Editing a Nanobody Against an AraC-Type DNA-Binding Protein from Prevotella

The target is an AraC-type DNA-binding protein from Prevotella sp. tc2-28, possibly one domain of it: MCICTHKLSINCNMFSLVPIHFTEHHDVGFYASQLCITPRYLSQIAREVSGRTVVDYINQMLLMETSYLLQQTSLPIADIAVRLHFSETASLTRFFTRMKGVNPREFRKGR
The binder is a nanobody, numbered straight along its chain, and the starting design is: QVQLVESGGGLVQAEGSLRLSCLVSGDEFSYGTLGWYRQAPGKQREFVARIYAFGFAVYADSVRGRFTISKDNSKKTLYLQMGSLQPEDTAVYYCRLGSGGPYWGQGTQVTVSS

The two are predicted to dock like this:
Amino acid sequence: MCICTHKLSINCNMFSLVPIHFTEHHDVGFYASQLCITPRYLSQIAREVSGRTVVDYINQMLLMETSYLLQQTSLPIADIAVRLHFSETASLTRFFTRMKGVNPREFRKGR
Amino acid sequence: QVQLVESGGGLVQAEGSLRLSCLVSGDEFSYGTLGWYRQAPGKQREFVARIYAFGFAVYADSVRGRFTISKDNSKKTLYLQMGSLQPEDTAVYYCRLGSGGPYWGQGTQVTVSS
């Protein structure tokens, strides 16, 4: 849908796209391109309409999936990184540690 | 090694209900992102519903409020409960497992008569 000019429609479309693509596309640029707008404009609309940034929403979805896989499965952390399209295990580890305050191994031990 | 087998399709009247099932072999059922897609004659295959490992469900706008995706880990079975069916829902419905590469079932036909 490249012809979306109403701010409410753009915001609704963004929130529909993130759950579909977040495991493969972690960046605002992808979502802005799907909506045929600039990343700056998408970020402006997300803040104006919902009070949340696009990046925050993407990161929360990634955090929820990562947390589940760490706690509810025995998948190696490297496999989780591949499934969620992190460039390497270290990237997932930095992301998760930033968001949760503990590294993935420690988090898994605490359930 | 992963196999997906859909069942539960058939002919149903408009406003009716139908429940599709997808039996998934292997451990990837518990880890993977599972979903339903559909393809009507002459159209591209389109997204219907998806459920992530952590349990969050996503729906296409055209089915939101009418369809419910769910899974039973003990039976390794993905479900699509379809309500308020309309002729436009007529399609072959495909089960999909996205983790480790896309795996698809063979499809099950759903036909909604007016």
Every structure and every binding outcome described here comes from computation, not from an experiment.

Trial 1 makes the edit F54R in the starting design, which serves as the first template. In the model, the binder's Phe54 packs against the target's Met61, Met64, Glu65 and Tyr68, and its backbone hydrogen-bonds to Glu65. What happens when a long, positively charged side chain replaces the aromatic ring?

Prediction: the edit is deleterious, so the template stays as it is. The model finds no reliable placement for Arg54. Glu65 might seem an inviting partner for arginine, but a charged group is probably a poor substitute for a ring resting largely on greasy side chains.

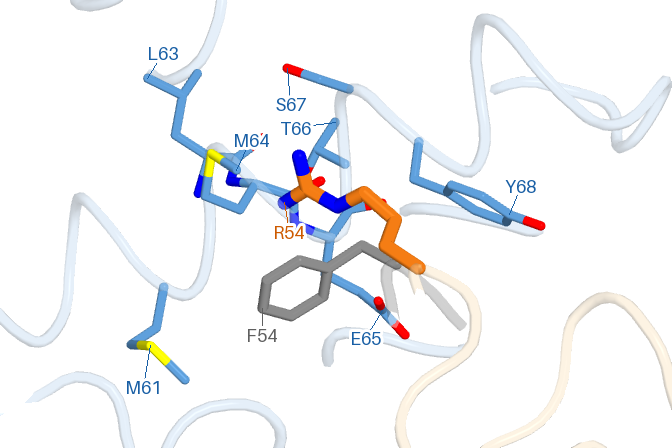
F54R, with the old side chain in gray, the new one in orange and the target's residues, including Met61, Met64, Glu65 and Tyr68, in blue, laid onto the earlier design's pose. The close-ups each come from a single predicted structure, whose polar contacts are dashed; the discussion ignores those that don't recur across predictions.

Trial 2 turns to the neighboring residue with A53Y. The binder's Ala53 is small; it rests on the target's Tyr68, and its backbone hydrogen-bonds to Glu65. Does a large aromatic side chain find more to hold here?

Prediction: Tyr53 is less likely to bind, by the model, and the template is kept. The new side chain has no dependable position. Tyrosine is far bulkier than alanine, so crowding is a plausible reason.

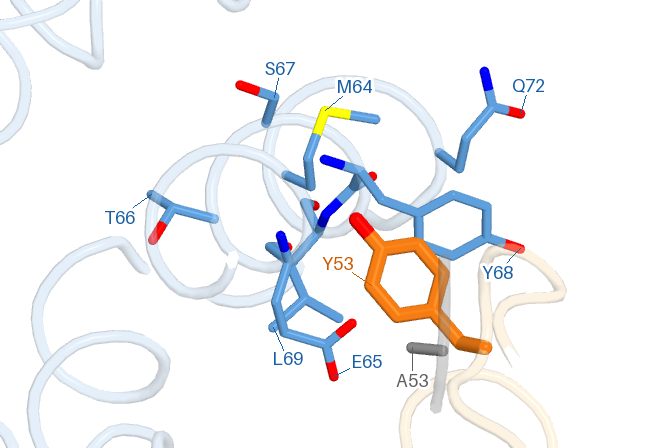
A53Y laid onto the earlier design's pose, near the target's Glu65, Tyr68 and Leu69.

Trial 3 returns to position 54 with F54Q. The template still has Phe54 against the target's Met61, Met64, Glu65 and Tyr68. Can an uncharged but polar side chain do the same work?

Prediction: the edit is expected to impair binding, and Phe54 remains. No trustworthy contacts emerge for Gln54. Glutamine carries no charge, but it is polar and lacks a ring, which probably suits the methionines poorly.

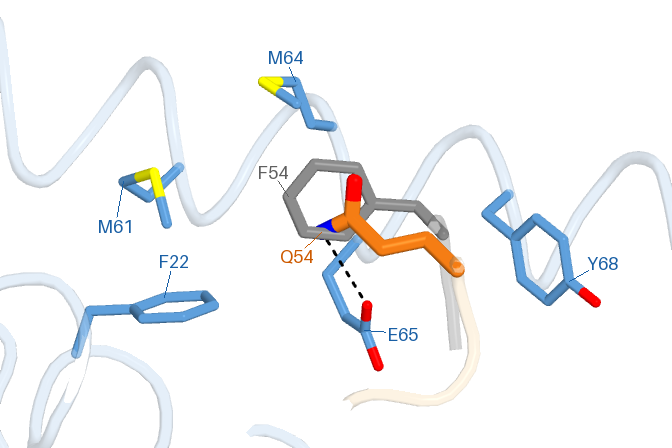
F54Q beside the target's Met61, Met64, Glu65 and Tyr68.

Trial 4 keeps position 54 aromatic with F54W. The residue being replaced is the same Phe54, with the same methionine, glutamate and tyrosine neighbors on the target. Is a larger ring system as good, or better?

Prediction: tryptophan is damaging here, and the template does not change. Its placement is uncertain in the model. Since aromatic character is preserved, the likelier problem is size: the space that accepts phenylalanine may not accommodate something bigger.

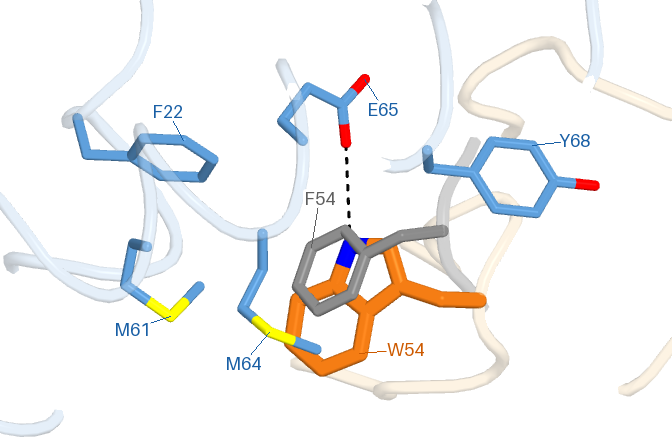
F54W beside the target's Phe22, Met61, Met64 and Tyr68.

Trial 5 makes the edit S30I. The binder's Ser30 has only a glancing contact with the target's Tyr68. Would a greasy, branched side chain make more of this spot?

Prediction: binding is modelled as worse, so Ser30 is retained. Ile30 does not settle into a clear position. Serine had little contact to lose, and the contacts do not explain the result.

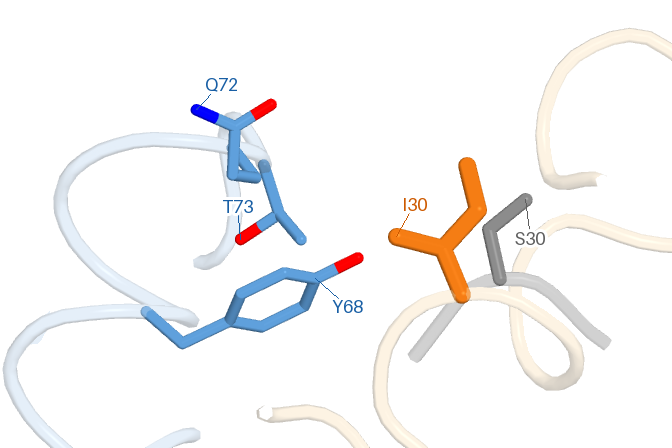
S30I near the target's Tyr68, Gln72 and Thr73.

Trial 6 makes the edit R50M. The side chain of the binder's Arg50 hydrogen-bonds to the backbone of the target's Ile20. What if that polar link is exchanged for a flexible, uncharged side chain?

Prediction: the edit is neutral, and the template is left alone. Met50 now packs against Ile20, while the binder's Phe54 loses its packing on Met61. A hydrophobic contact may roughly make up for the missing hydrogen bond.

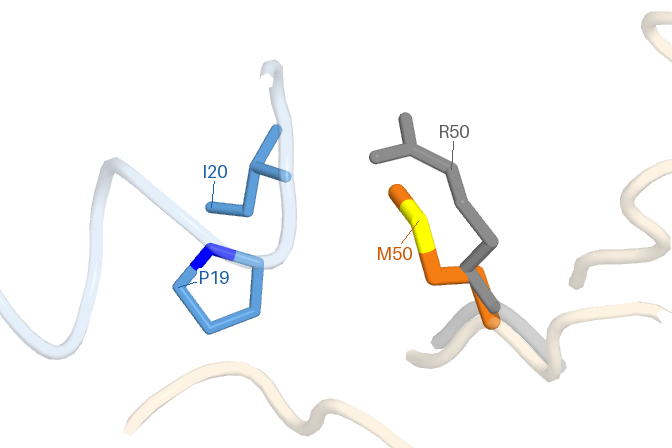
R50M beside the target's Pro19 and Ile20.

Trial 7 combines Y31E and S99D. The binder's Tyr31 packs on the target's Thr73, Leu75 and Arg83, and Ser99 hydrogen-bonds to Arg83. Do two acidic side chains near a positively charged arginine strengthen the grip?

Prediction: the pair is expected to be deleterious, and neither edit is carried forward. The model places neither new side chain with confidence. Opposite charges attract, but that is evidently not enough here; losing tyrosine's ring may contribute. The trial cannot say which edit does the harm.

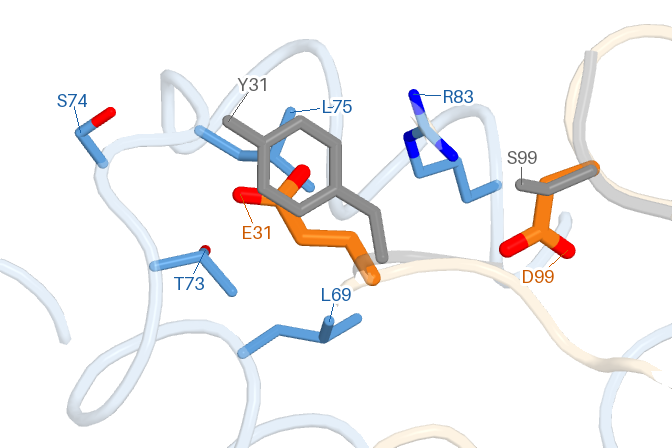
Y31E and S99D laid onto the earlier design's pose, near the target's Thr73, Leu75 and Arg83.

Trial 8 comes back to position 50 with R50F. The template's Arg50 still hydrogen-bonds to the backbone of the target's Ile20. How does an aromatic ring fare in its place?

Prediction: this edit is advantageous, and the design carrying Phe50 becomes the new template. Curiously, Phe50 only grazes Pro19 and Ile20 in the model. An aromatic side chain is chemically at home beside such nonpolar residues, but contacts this light do not fully account for the gain.

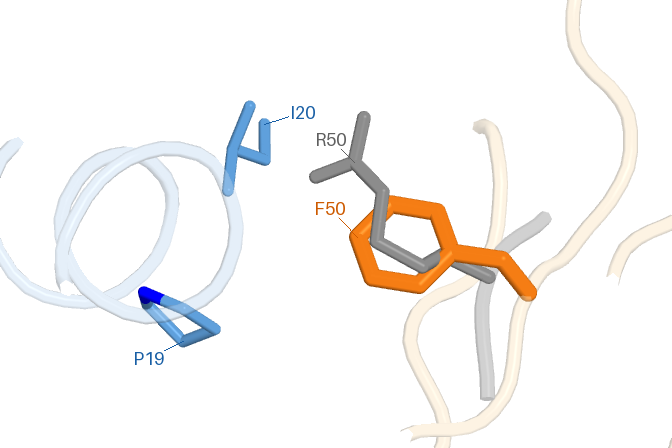
R50F beside the target's Pro19 and Ile20.

Trial 9 combines Y52V and V58A in the Phe50 template. The binder's Tyr52 uses its side chain to hydrogen-bond to the backbone of the target's Pro19, and it packs on Pro19 and Phe22. Val58 also packs on Pro19. Can both side chains be trimmed?

Prediction: binding is strongly impaired in the model, and the Phe50 template stands. Neither Val52 nor Ala58 has a reliable pose. Both edits remove bulk close to Pro19, which may weaken the packing there, but their effects cannot be separated.

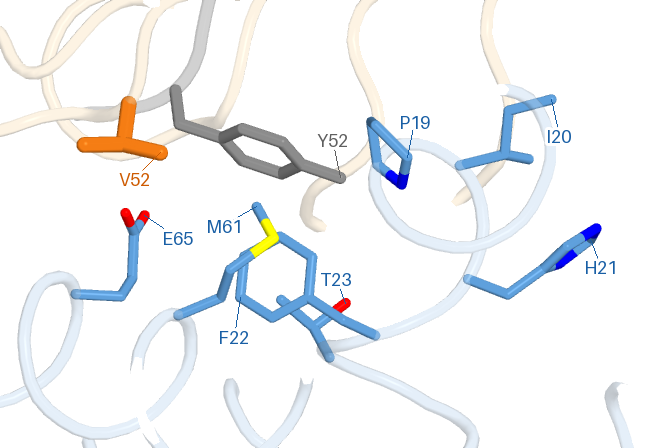
Y52V near the target's Pro19, Phe22 and Thr23.

Trial 10 joins E28V to A53Y. The binder's Glu28 forms a salt bridge with the target's Arg83, while Ala53 rests on Tyr68 and its backbone hydrogen-bonds to Glu65. Is the design able to absorb both changes?

Prediction: the combination is severely damaging, by the model, and is dropped. Neither replacement is placed convincingly. Valine has no charge with which to pair Arg83, a likely cost, though A53Y also did poorly alone in the earlier template. The blame stays shared.

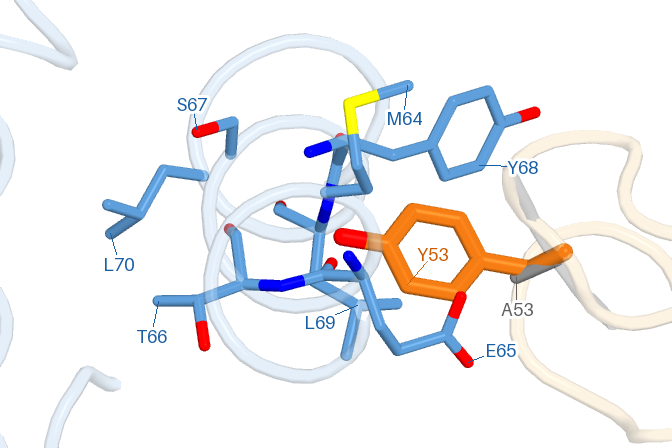
A53Y laid onto the earlier design's pose, near the target's Met64, Glu65 and Tyr68.

Trial 11 pairs Y31I with Y52F. Tyr31 packs on the target's Thr73, Leu75 and Arg83; Tyr52 packs on Pro19 and Phe22 and hydrogen-bonds to the backbone of Pro19. One edit removes a ring, the other only a hydroxyl. Is that a modest price?

Prediction: far from it, as the model expects a large loss of binding, and both tyrosines stay. The new side chains lack dependable poses. Phenylalanine cannot make tyrosine's side-chain hydrogen bond, and isoleucine has no ring, but the trial does not show which loss matters more.

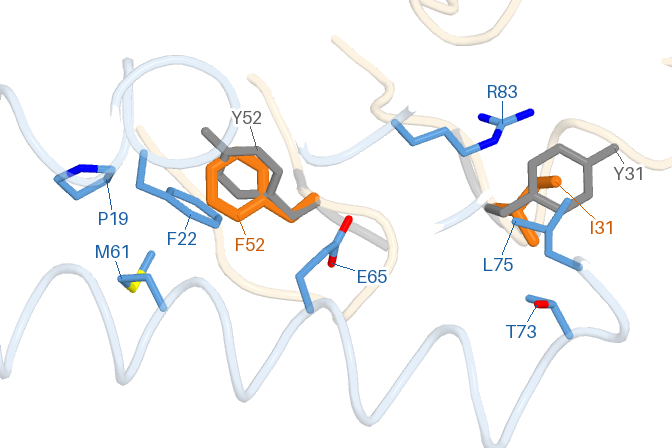
Y31I and Y52F laid onto the earlier design's pose, near the target's Pro19, Phe22, Leu75 and Arg83.

Trial 12 tests position 52 alone with Y52L. Tyr52 has the contacts just described, with Pro19 and Phe22 of the target. Will a nonpolar side chain without a ring serve?

Prediction: Leu52 is much less likely to bind, by the model, so Tyr52 is kept. The leucine has no settled position. Its side chain is hydrophobic, like part of the surface it faces, so greasiness alone does not secure a good result. The contacts give no firmer explanation.

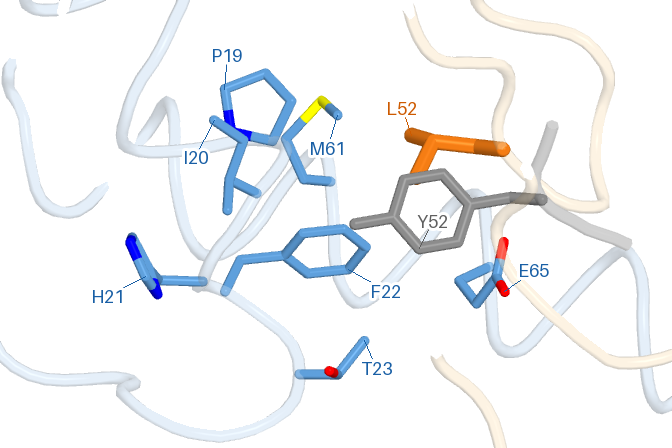
Y52L near the target's Pro19, Phe22 and Thr23.

Trial 13 combines F54I and S99R. Phe54 packs on the target's Met61, Met64, Glu65 and Tyr68, with a backbone hydrogen bond to Glu65, and Ser99 hydrogen-bonds to Arg83. Can a smaller nonpolar residue and a new positive charge take over?

Prediction: the pair is strongly deleterious, and the template is unchanged. Neither side chain is positioned with any certainty. Placing an arginine near the target's own Arg83 invites repulsion between like charges, a probable contributor, but F54I changes at the same time and may also be costly.

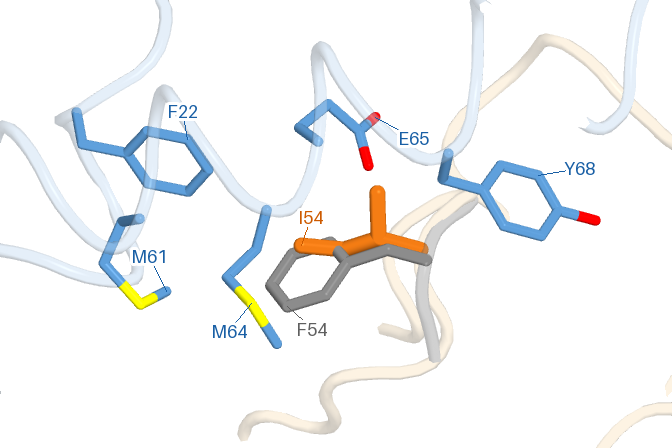
F54I laid onto the earlier design's pose, near the target's Met61, Met64, Glu65 and Tyr68.

Trial 14 combines S30L and Y52V. The binder's Ser30 lightly touches the target's Tyr68 and Thr73, while Tyr52 packs on Pro19 and Phe22 and hydrogen-bonds to the backbone of Pro19. What does this pairing of nonpolar side chains do?

Prediction: the pair is expected to improve binding, and both edits enter the template alongside Phe50. The backbone of Leu30 hydrogen-bonds to Tyr68, Val52 packs on Phe22, and Phe50 now packs properly on Pro19 and Ile20. That firmer nonpolar packing may help, but neither edit can claim the gain by itself.

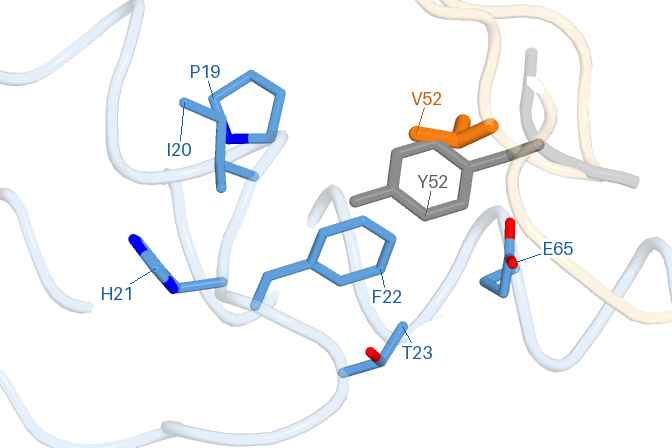
Y52V near the target's Pro19, Ile20 and Phe22.

Trial 15 makes the edit E28N. Glu28 still holds its salt bridge with the target's Arg83. Asparagine is polar too, though uncharged. Is polarity sufficient?

Prediction: the edit is highly damaging to binding in the model, and Glu28 remains. Asn28 makes no steady contact with the target. The likely reason is the lost negative charge, which leaves Arg83 without its salt-bridge partner.

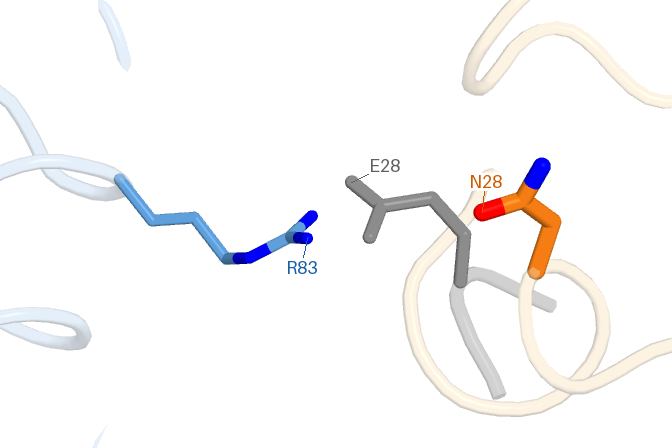
E28N beside the target's Arg83.

Trial 16 makes the edit F56Y. The binder's Phe56 packs on the target's Pro19 and Met61. Tyrosine keeps the ring and adds a hydroxyl. Does the extra polar group help or get in the way?

Prediction: Tyr56 is more likely to bind, by the model, and it joins the template. It still packs on Pro19 and Met61, and gains a hydrogen bond to Tyr57. Keeping the ring while adding a polar partner is the probable advantage.

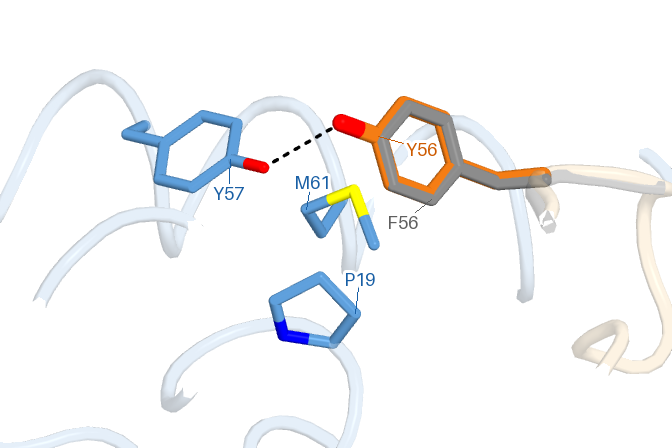
F56Y beside the target's Pro19, Tyr57 and Met61.

Trial 17 makes the edit V58F. Val58 packs on the target's Pro19. Would a much larger nonpolar side chain cover more of that surface?

Prediction: binding is impaired, according to the model, and Val58 stays. Phe58 packs on Ser16 instead of Pro19, even as the backbone of Ala53 gains a hydrogen bond to Glu65. The larger ring probably fits less well beside Pro19, and the added hydrogen bond does not compensate.

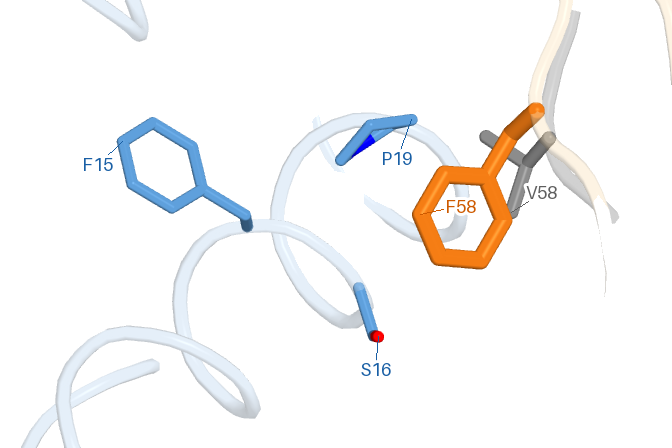
V58F near the target's Phe15, Ser16 and Pro19.

Trial 18 combines V58A and S99G. Val58 packs on the target's Pro19, and Ser99 hydrogen-bonds to Arg83. How much do these two small side chains matter?

Prediction: a great deal, taken together, since the model expects a large loss of binding. The template is retained. Neither Ala58 nor Gly99 has a well-defined pose. Alanine offers less nonpolar surface and glycine has no hydroxyl, so either loss could contribute.

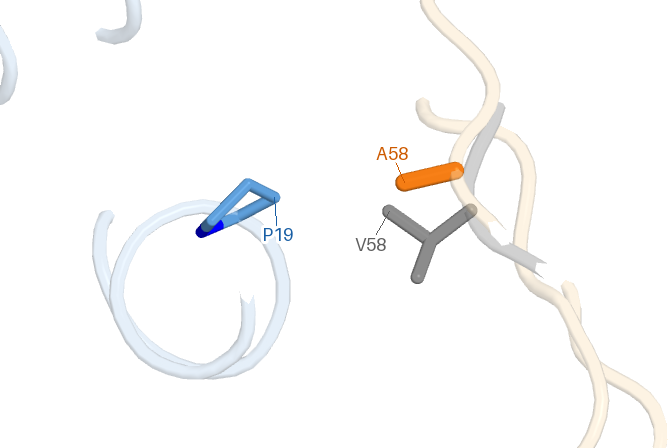
V58A beside the target's Pro19.

Trial 19 combines F50R and V58A. The first restores the starting design's arginine where Phe50 now packs on the target's Pro19 and Ile20; the second trims Val58, which packs on Pro19. Does the design tolerate the reversal?

Prediction: it is strongly deleterious, and both edits are rejected. The model commits to no position for Arg50 or Ala58. Both changes take nonpolar surface away from the region around Pro19, a likely cost, though the shares of each are unknown.

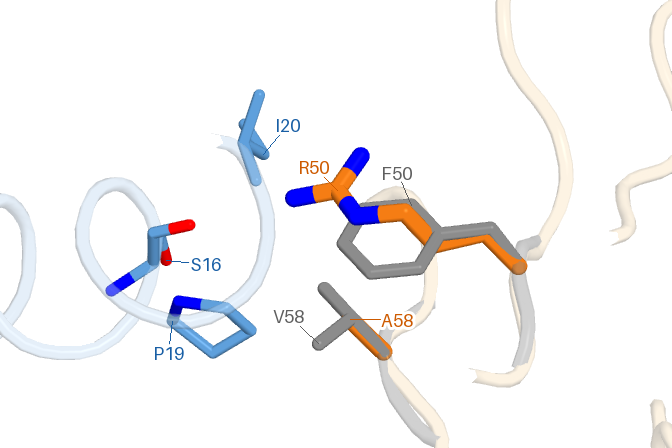
F50R and V58A laid onto the earlier design's pose, near the target's Ser16, Pro19 and Ile20.

The best design overall is the template that emerged from trial 16, carrying S30L, R50F, Y52V and F56Y. It is predicted to bind far better than the starting design, though its modelled interface earns only moderate confidence: QVQLVESGGGLVQAEGSLRLSCLVSGDEFLYGTLGWYRQAPGKQREFVAFIVAFGYAVYADSVRGRFTISKDNSKKTLYLQMGSLQPEDTAVYYCRLGSGGPYWGQGTQVTVSS

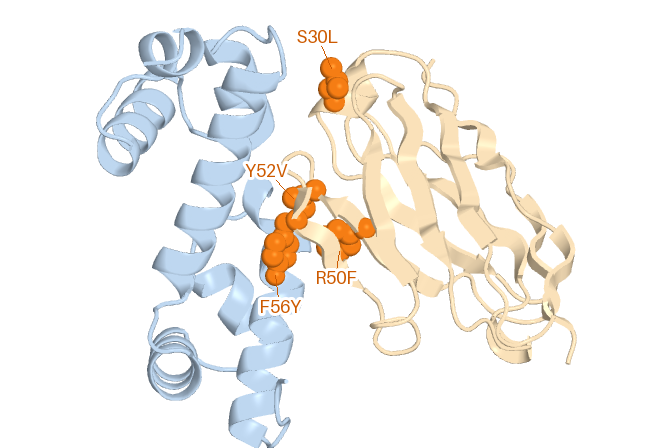
The whole final complex, with the target in pale blue, the binder in pale orange and the side chains that differ from the start shown as orange spheres.

What, then, does this target want from a binder? The predictions favor a nonpolar core with a few well-chosen polar contacts. Phe54 sits at its center, against Met61, Met64, Glu65 and Tyr68. Arginine, glutamine and tryptophan each did worse there, and isoleucine failed in company with S99R, so a phenylalanine-sized ring looks best.

Around Pro19 and Ile20, the predictions favor phenylalanine at position 50, where methionine merely matched arginine. They favor valine at 58: phenylalanine was worse, and alanine appeared only in pairs that fared very badly. At 56, a tyrosine that packs on Pro19 and Met61 while bonding to Tyr57 is preferred to phenylalanine.

Position 52 is less tidy. Leucine did very badly alone, and phenylalanine did so alongside Y31I, yet valine succeeded with S30L after failing with V58A. Context seems to matter. Position 30 is similar: leucine belongs to a winning pair, while isoleucine was worse alone in an earlier template. Neither supports a simple rule about greasy residues.

Near Arg83, a negative charge at position 28 is strongly favored, because asparagine lost badly on its own. Tyr31 and Ser99 also look worth keeping, but their replacements were tested only in pairs, so the evidence is weaker. Adding more acid there did not help. At position 53, a small alanine beside Tyr68 is favored over bulky tyrosine.

The things to avoid, by these predictions, are polar, charged or oversized replacements at 54, bulk at 53, loss of the charge at 28, and a change at 58 in either direction.